# Shaping a minibinder for a sigma-E factor

The starting design is a 68-residue minibinder with two helices. The first lays a row of aromatic and aliphatic side chains along the target, while the second makes little contact. The target is an Actinomycetes RNA polymerase sigma-70 factor of the sigma-E family.

Starting binder: DEEIEAAYRRYREFDYFVGFFTIFMRLRLLVNGGSRGDWRRFRRTLRELEAVRDALLAEYRRLRRAAA

Target: MPHEKPGSPEGGDFAAYATAAWPRLVRTAHMLTGDFHEAEDLVQTTLAKVYARWRRIPRDDVDFYVRRSLVNNNISRVRKRRVAHLLTPFLPERVHEPQAGHADSVAQRAAVTQALAGLSARQRSVLVLRFWEDLSESEIAELLGCSLGTVKTHVRRGLTALRAHPVFAAAPGEDGSSGRSGGGRRPASASPFAPSPHSPVPGARP

Predicted complex (target, then binder):
Amino acid sequence: MPHEKPGSPEGGDFAAYATAAWPRLVRTAHMLTGDFHEAEDLVQTTLAKVYARWRRIPRDDVDFYVRRSLVNNNISRVRKRRVAHLLTPFLPERVHEPQAGHADSVAQRAAVTQALAGLSARQRSVLVLRFWEDLSESEIAELLGCSLGTVKTHVRRGLTALRAHPVFAAAPGEDGSSGRSGGGRRPASASPFAPSPHSPVPGARP
Amino acid sequence: DEEIEAAYRRYREFDYFVGFFTIFMRLRLLVNGGSRGDWRRFRRTLRELEAVRDALLAEYRRLRRAAA
């Protein structure tokens, strides 16, 4: 394939991809790292590496390649804490950590990241890929370069560890549906986890 | 533009909520052995949340195009 085209618009194509993908990638990285600033640094490092290979990645495979790179860089990152801001001119303005619309969403985020922090980097990656990214176990095996049996073992052991975690040890039906006393014993007046069917878009003030 | 920034912020905050709701509820149901009914209700709720997220993103994109 002798056709290389110096000065092609591929830099602009990458910038458009990176801008559109940034919020999703940072969210996944936040679940993997447990820290928003580390998540941004991981995504920046990942996109820098993707940029270096942008011409070689078939368009249909970009999301898989980026996801694979993100997870592999996170596993590597555990041993290294070097941060590079190589893509700052290409990326959206850095923003403060996104805030949930209410206190229960912040607690939910903390609970998930705290529970995942007790897992090995591979167990955490497998659970995030399986249950947030909704990949099949065989897709995860392909992405991580390991056997399907290894993925199944990581899922099983990860879920066993989470079962012992206080966040998940509570009975599922006991989250405050009991009768109300006159003392206002409910959480904040906003819905705990999801908007009501009649609420406006989350983020609107009640 | 202030309107465009507000639309992006609403989308991003809601997207973060949907993401953490999804993994938390999936893990909770798996760990505690959720019934078929529990899983059905979760999937229905998630589809509704995803539709709202997609509408927020579409509104941001509409405002961005109008400003271009």

All structures and outcomes here are computed predictions, untested by experiment. Each trial makes substitutions in the template, the best binder so far, and is compared with it.

## Trial 1: Arg12Tyr

Binder Arg12 rests against target Pro23 and Pro98. Is the Arg12Tyr variant predicted to bind more tightly than the template?

Yes, it is, and it becomes the template. Tyr12 keeps both prolines and adds target Val95, while a shift in pose brings binder Phe14 against target Val201. An aromatic ring probably suits this nonpolar patch better than a charged side chain does.

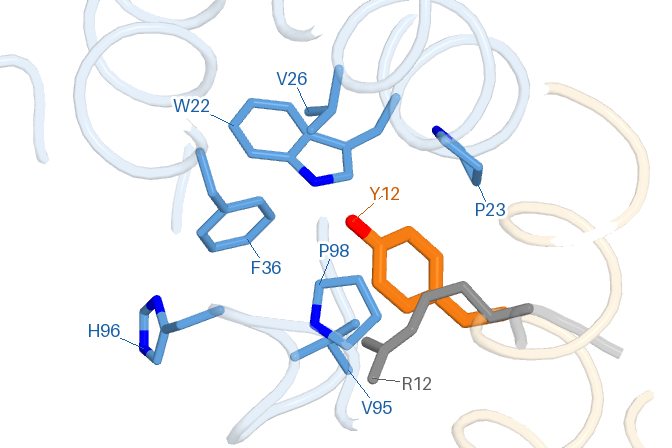
Arg12Tyr is shown with the old side chain gray, the new one orange and target residues blue, including Pro23, Val95 and Pro98. Throughout, dashed lines are the polar contacts of just the one model drawn; only those that persist from model to model count as bonds in the text.

## Trial 2: Tyr16Leu and Ile23Leu

Binder Tyr16 hydrogen-bonds to target His30 and also touches Arg27, Phe36, Pro98 and Arg109. Binder Ile23 meets target Met31, Val128 and Trp132. Does leucine at both positions enhance predicted affinity?

No, predicted affinity is diminished, and the variant cannot be placed reliably. Leucine lacks tyrosine's ring and hydroxyl and branches differently from isoleucine, so either substitution could spoil the fit.

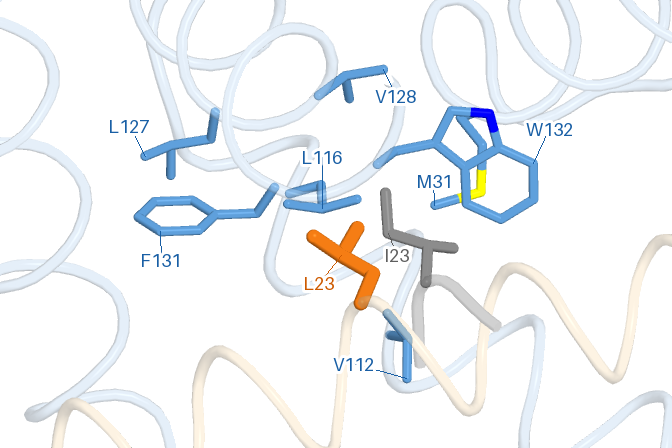
Ile23Leu is shown near target Met31, Val112, Val128 and Trp132.

## Trial 3: Arg26Glu and Val31Arg

Binder Arg26 forms a salt bridge with target Asp134 and a hydrogen bond to the backbone of target Phe131. Binder Val31 sits among target Leu159, Leu162, Arg163 and Phe168. Can Arg26Glu with Val31Arg be ordered without fear of losing binding?

No, binding is expected to drop sharply, and no dependable pose emerges. Glutamate would face a like charge and arginine would crowd a largely hydrophobic site, so both are plausible causes.

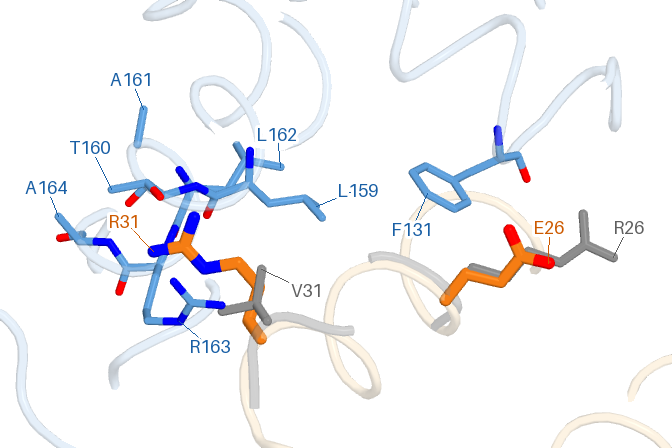
Arg26Glu and Val31Arg are overlaid on the earlier design's pose, near target Phe131, Leu159, Leu162 and Arg163.

## Trial 4: Tyr8Phe and Arg28Glu

Binder Tyr8 touches target Val95. Binder Arg28 lies against target Phe168 and hydrogen-bonds to the target's Ser191 and its backbone at Val167, Phe168 and Ala170. What do Tyr8Phe and Arg28Glu do to binding?

They greatly weaken predicted binding and leave the pose uncertain. Glutamate cannot donate hydrogen bonds to backbone carbonyls as arginine does, which may explain the loss, although the removal of the hydroxyl from binder Tyr8 is not tested separately.

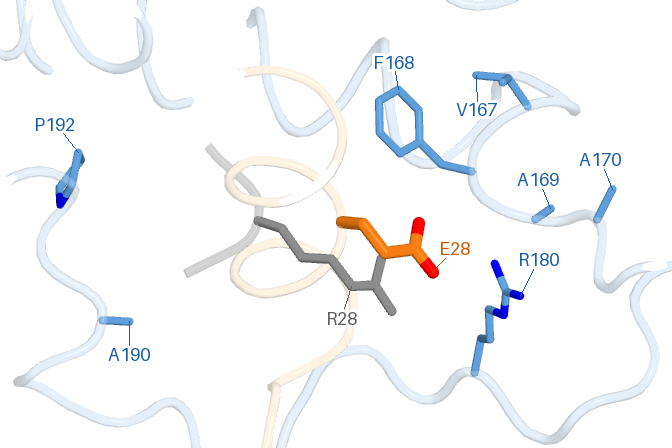
Arg28Glu is shown beside target Val167, Phe168, Ala169 and Ala170.

## Trial 5: Leu27Tyr and Arg28Lys

Binder Leu27 nestles among target Phe131, Leu162 and Phe168, while binder Arg28 bonds to the target loop around Phe168. Should Leu27Tyr with Arg28Lys go into affinity maturation?

No, the pair is predicted to undermine binding severely, with no trustworthy placement. Tyrosine may be too large or polar for leucine's site, and lysine may keep the charge without reproducing arginine's spread of hydrogen bonds.

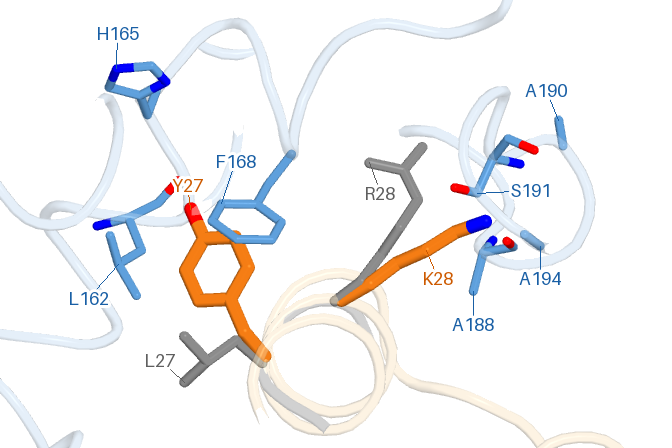
Leu27Tyr and Arg28Lys are overlaid on the earlier design's pose, near target Leu162, Phe168 and Ser191.

## Trial 6: Glu13Ile and Phe24Leu

Binder Glu13 touches target Pro98 and hydrogen-bonds to the backbone of target Gln99. Binder Phe24 contacts target Val112, Val167, Phe168 and Phe193. Do Glu13Ile and Phe24Leu make modelled binding tighter?

No, modelled binding is far weaker, and the new contacts cannot be read with confidence. Isoleucine's side chain cannot form the hydrogen bond, and leucine may underfill the ring's hydrophobic site.

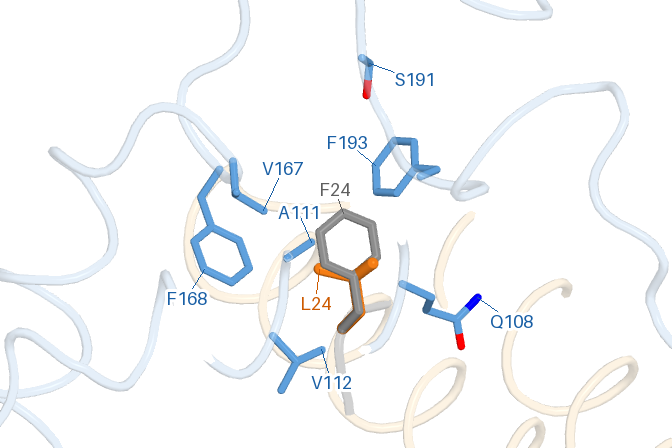
Phe24Leu is shown among target Val112, Val167, Phe168 and Phe193.

## Trial 7: Ile23Asn and Val31Ala

Binder Ile23 sits against target Met31, Val128 and Trp132, and binder Val31 against the patch around target Leu162. Does the variant with Ile23Asn and Val31Ala show enhanced computed affinity?

No, computed affinity is greatly diminished, and no convincing pose is found. Both substitutions remove nonpolar surface, one by introducing an amide and the other by shrinking the side chain, which probably costs hydrophobic packing.

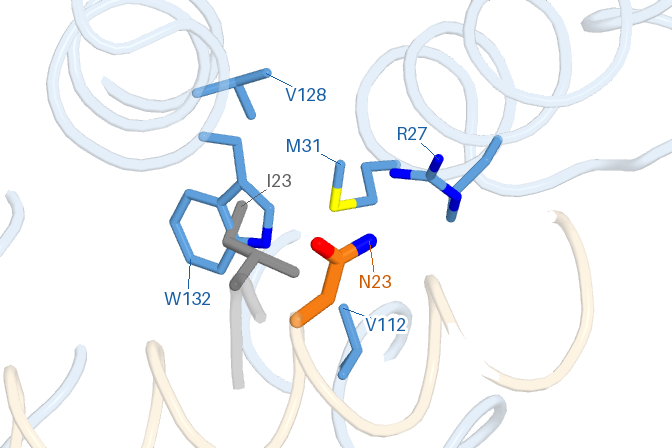
Ile23Asn is shown with target Met31, Val112, Val128 and Trp132.

## Trial 8: Arg10Gln and Tyr60Leu

Neither binder Arg10, on the first helix, nor Tyr60, on the second, touches the target consistently. Can Arg10Gln with Tyr60Leu be ordered without risking binding?

Yes, predicted binding holds about steady, though with no gain the template stays. The new side chains also make no lasting contact, which probably explains the tolerance. The pose shifts and sheds contacts with target Val95, Pro98 and Val201 at no evident cost.

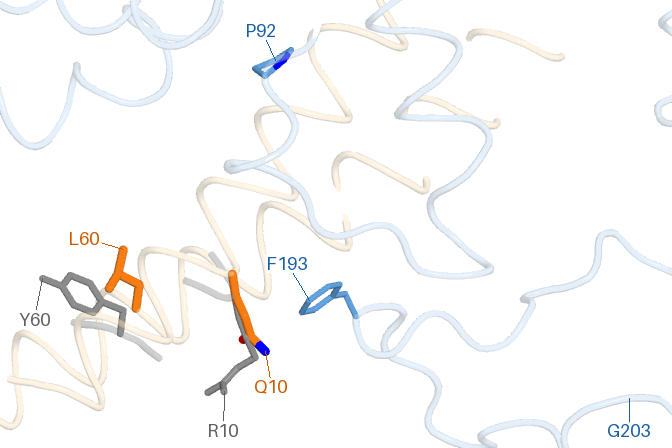
Arg10Gln and Tyr60Leu are shown with target Pro92, Phe193 and Gly203.

## Trial 9: Asp15Trp and Leu49Lys

Binder Asp15 makes a salt bridge and a backbone hydrogen bond with target Arg27. Binder Leu49, on the second helix, touches target Val201. What do Asp15Trp and Leu49Lys do to binding?

They greatly strengthen predicted binding, and both enter the template. Trp15 gives up the salt bridge, keeps the backbone bond and spreads over target Pro23, Arg24 and Arg27, while Lys49 has no stable partner. In the shifted pose, binder Phe17 gains target Ala100 and Arg109, though some contacts elsewhere lapse. The broad indole plausibly drives the gain, but this trial does not separate the substitutions.

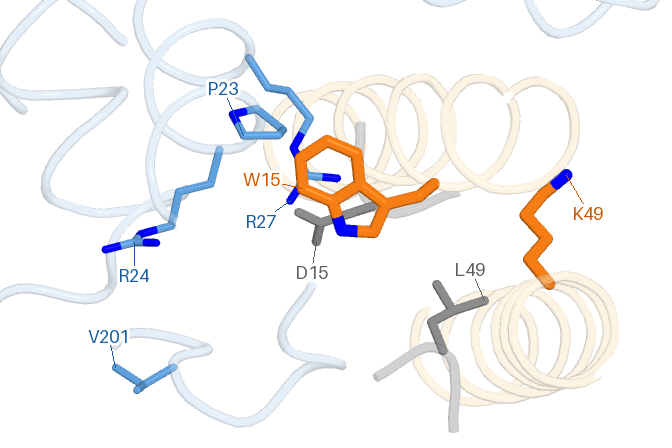
Asp15Trp and Leu49Lys are shown with target Pro23, Arg24, Arg27 and Val201.

## Trial 10: Phe24Tyr and Leu46Met

Binder Phe24 now contacts target Gln108, Ala111, Val112, Val167 and Phe168, while binder Leu46, on the second helix, has no regular target contact. Do Phe24Tyr and Leu46Met belong in affinity maturation?

No, together they are predicted to undermine binding. Tyr24 keeps those neighbours except target Gln108. As the pose moves, binder Tyr8 gains target Thr19 and Pro92, but binder Trp15, Phe20 and Ile23 lose target Arg24, Met31 and Val128, respectively. That loosening of central packing may be the cost, and either substitution could cause it.

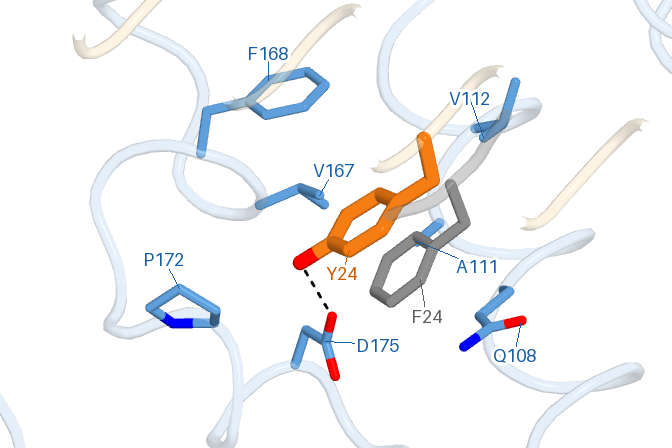
Phe24Tyr is shown among target Gln108, Ala111, Val112, Val167 and Phe168.

## Trial 11: Phe24Tyr and Arg28Tyr

Binder Phe24 occupies the site around target Val112, and in this template binder Arg28 only leans on target Phe168, without its earlier hydrogen bonds. Is tyrosine at both positions predicted to give tighter binding?

Yes, predicted binding is tighter, and both are carried forward. Tyr24 touches target Gln108, Ala111, Val112 and Phe168, and Tyr28 meets target Phe168 and Pro192. Binder Val31 loses target Leu159 as the pose adjusts. Given trial 10, ring packing at position 28 is the likelier source of the gain, though the tyrosines may depend on each other.

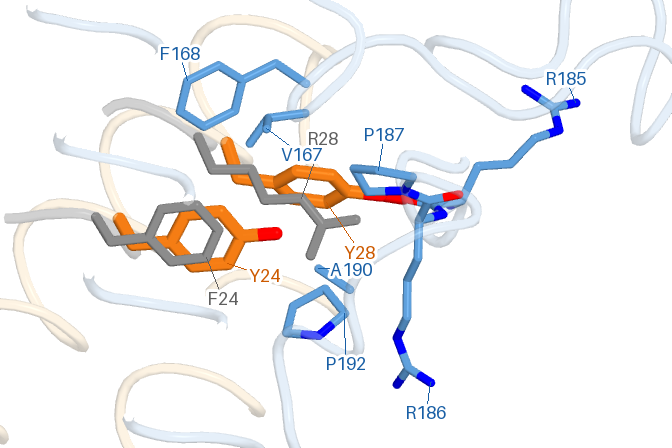
Phe24Tyr and Arg28Tyr are shown near target Val167, Phe168 and Pro192.

## Trial 12: Trp15Tyr

Binder Trp15 covers target Pro23, Arg24 and Arg27. Does Trp15Tyr enhance predicted affinity over the template?

No, predicted affinity is much diminished. The pose shifts, yet Tyr15 keeps the same partners and even adds a hydrogen bond to target Arg27, so the contacts alone do not explain the loss. The larger surface of the indole may matter more here than polar bonding.

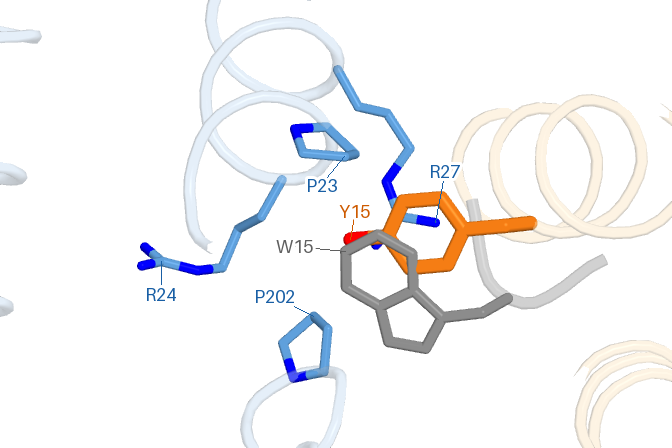
Trp15Tyr is shown against target Pro23, Arg24 and Arg27.

## Trial 13: Val31Ile

Binder Val31 touches target Leu162, Arg163 and Phe168, with a backbone hydrogen bond to that arginine. Can Val31Ile be ordered without worrying about binding?

No, binding is expected to drop. Ile31 retains all these contacts, so they offer no explanation. The pose does shift, perhaps because the site has little room for an extra carbon.

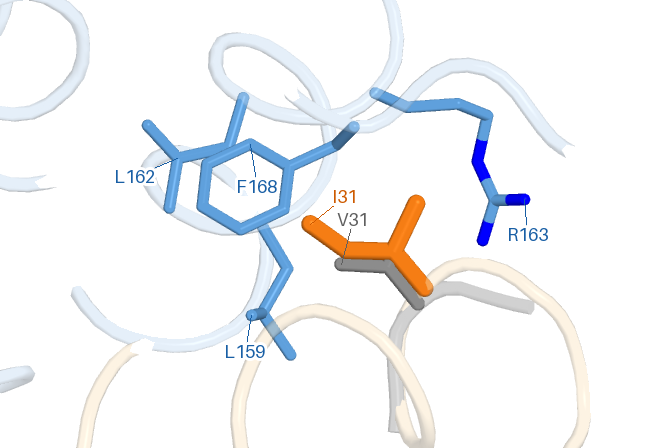
Val31Ile is shown among target Leu159, Leu162, Arg163 and Phe168.

## Trial 14: Tyr12Arg

Binder Tyr12 now rests only on target Pro98. What does Tyr12Arg, a return to the starting residue, do to binding?

It weakens predicted binding. Arg12 touches target Pro23 instead, and the altered pose brings binder Val52 against target Val201. This agrees with trial 1 and suggests that the ring remains useful even without its contact with target Val95.

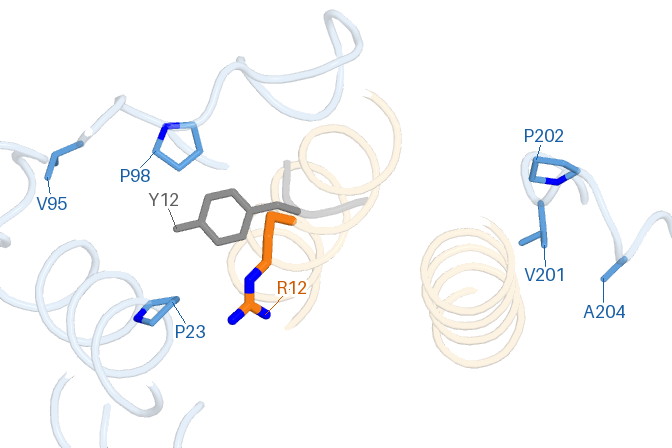
Tyr12Arg is shown near target Pro23, Val95, Pro98 and Val201.

## Trial 15: Glu2Ala and Tyr16Asp

Binder Glu2 has no persistent target contact, while binder Tyr16 lies against target Arg27, His30 and Pro98 and hydrogen-bonds to the histidine. Should Glu2Ala with Tyr16Asp go into affinity maturation?

No, the pair is predicted to undermine binding badly. Ala2 remains without a partner, and Asp16 trades the ring's contacts for a salt bridge with target Arg109. The pose changes, with binder Glu13 and Phe17 losing target Pro98, and Phe17 also losing target Gln99. Lost aromatic packing is the likeliest cause, although Tyr16Asp is not tested alone.

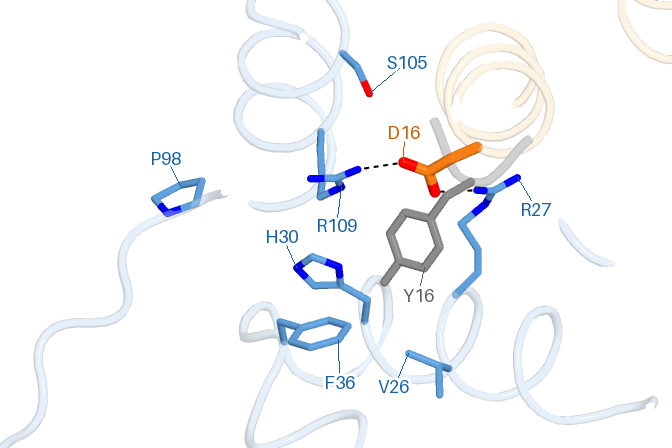
Tyr16Asp is shown with target Arg27, His30, Pro98 and Arg109.

## Trial 16: Tyr12Asn

Binder Tyr12 lies against Pro98, in a target loop. Is the Tyr12Asn variant predicted to bind more tightly than the template?

No, predicted binding is far weaker. Asn12 hydrogen-bonds to target Arg27 and binder Trp15 reaches target Trp132, but binder Glu13 loses its hold on target Pro98 and Gln99. The ring probably helps maintain a pose that engages this loop.

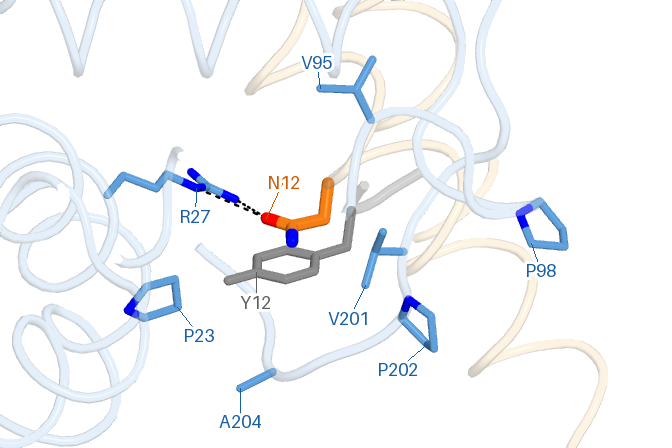
Tyr12Asn is shown near target Pro23, Arg27, Val95 and Pro98.

## Arg12Tyr, Asp15Trp, Phe24Tyr, Arg28Tyr and Leu49Lys together

The best design overall is the template from trial 11, which carries these five substitutions. Its modelled interface is confident, and its predicted binding is far better than that of the starting design.

Final binder: DEEIEAAYRRYYEFWYFVGFFTIYMRLYLLVNGGSRGDWRRFRRTLREKEAVRDALLAEYRRLRRAAA

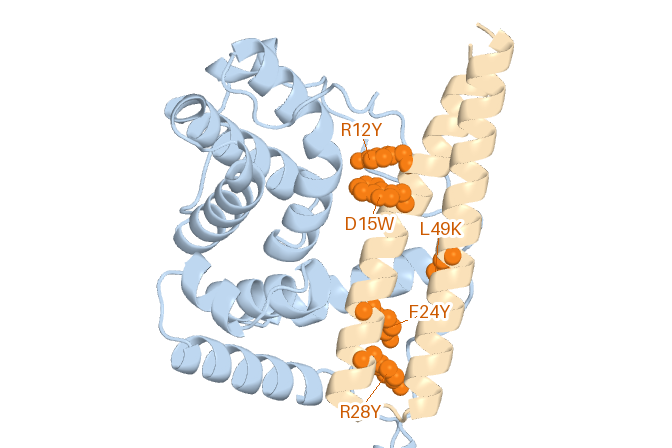
The whole final complex is shown with the target pale blue, the binder pale orange and the side chains that differ from the start as orange spheres.

The predictions favor a binder whose first helix presents broad rings to the target's prolines and arginines. The clearest cases are binder Tyr12 on target Pro98 and binder Trp15 across target Pro23, Arg24 and Arg27. Paired substitutions also support tyrosine at binder position 16, beside target His30, and rings at positions 24 and 28, around target Phe168.

Among these rings, the predictions favor keeping the binder's aliphatic Ile23, Leu27 and Val31 in their hydrophobic sites, its Arg26 opposite target Asp134, and its Glu13 at the backbone of target Gln99. Of these, only Val31 is tested alone, and even isoleucine is disfavored there. Binder positions 10 and 60, which lack target partners, appear more forgiving.

The changes to avoid, on these predictions, are shrinking the interface rings, putting polar or charged groups in the aliphatic sites, and giving up broad packing for a new hydrogen bond or salt bridge.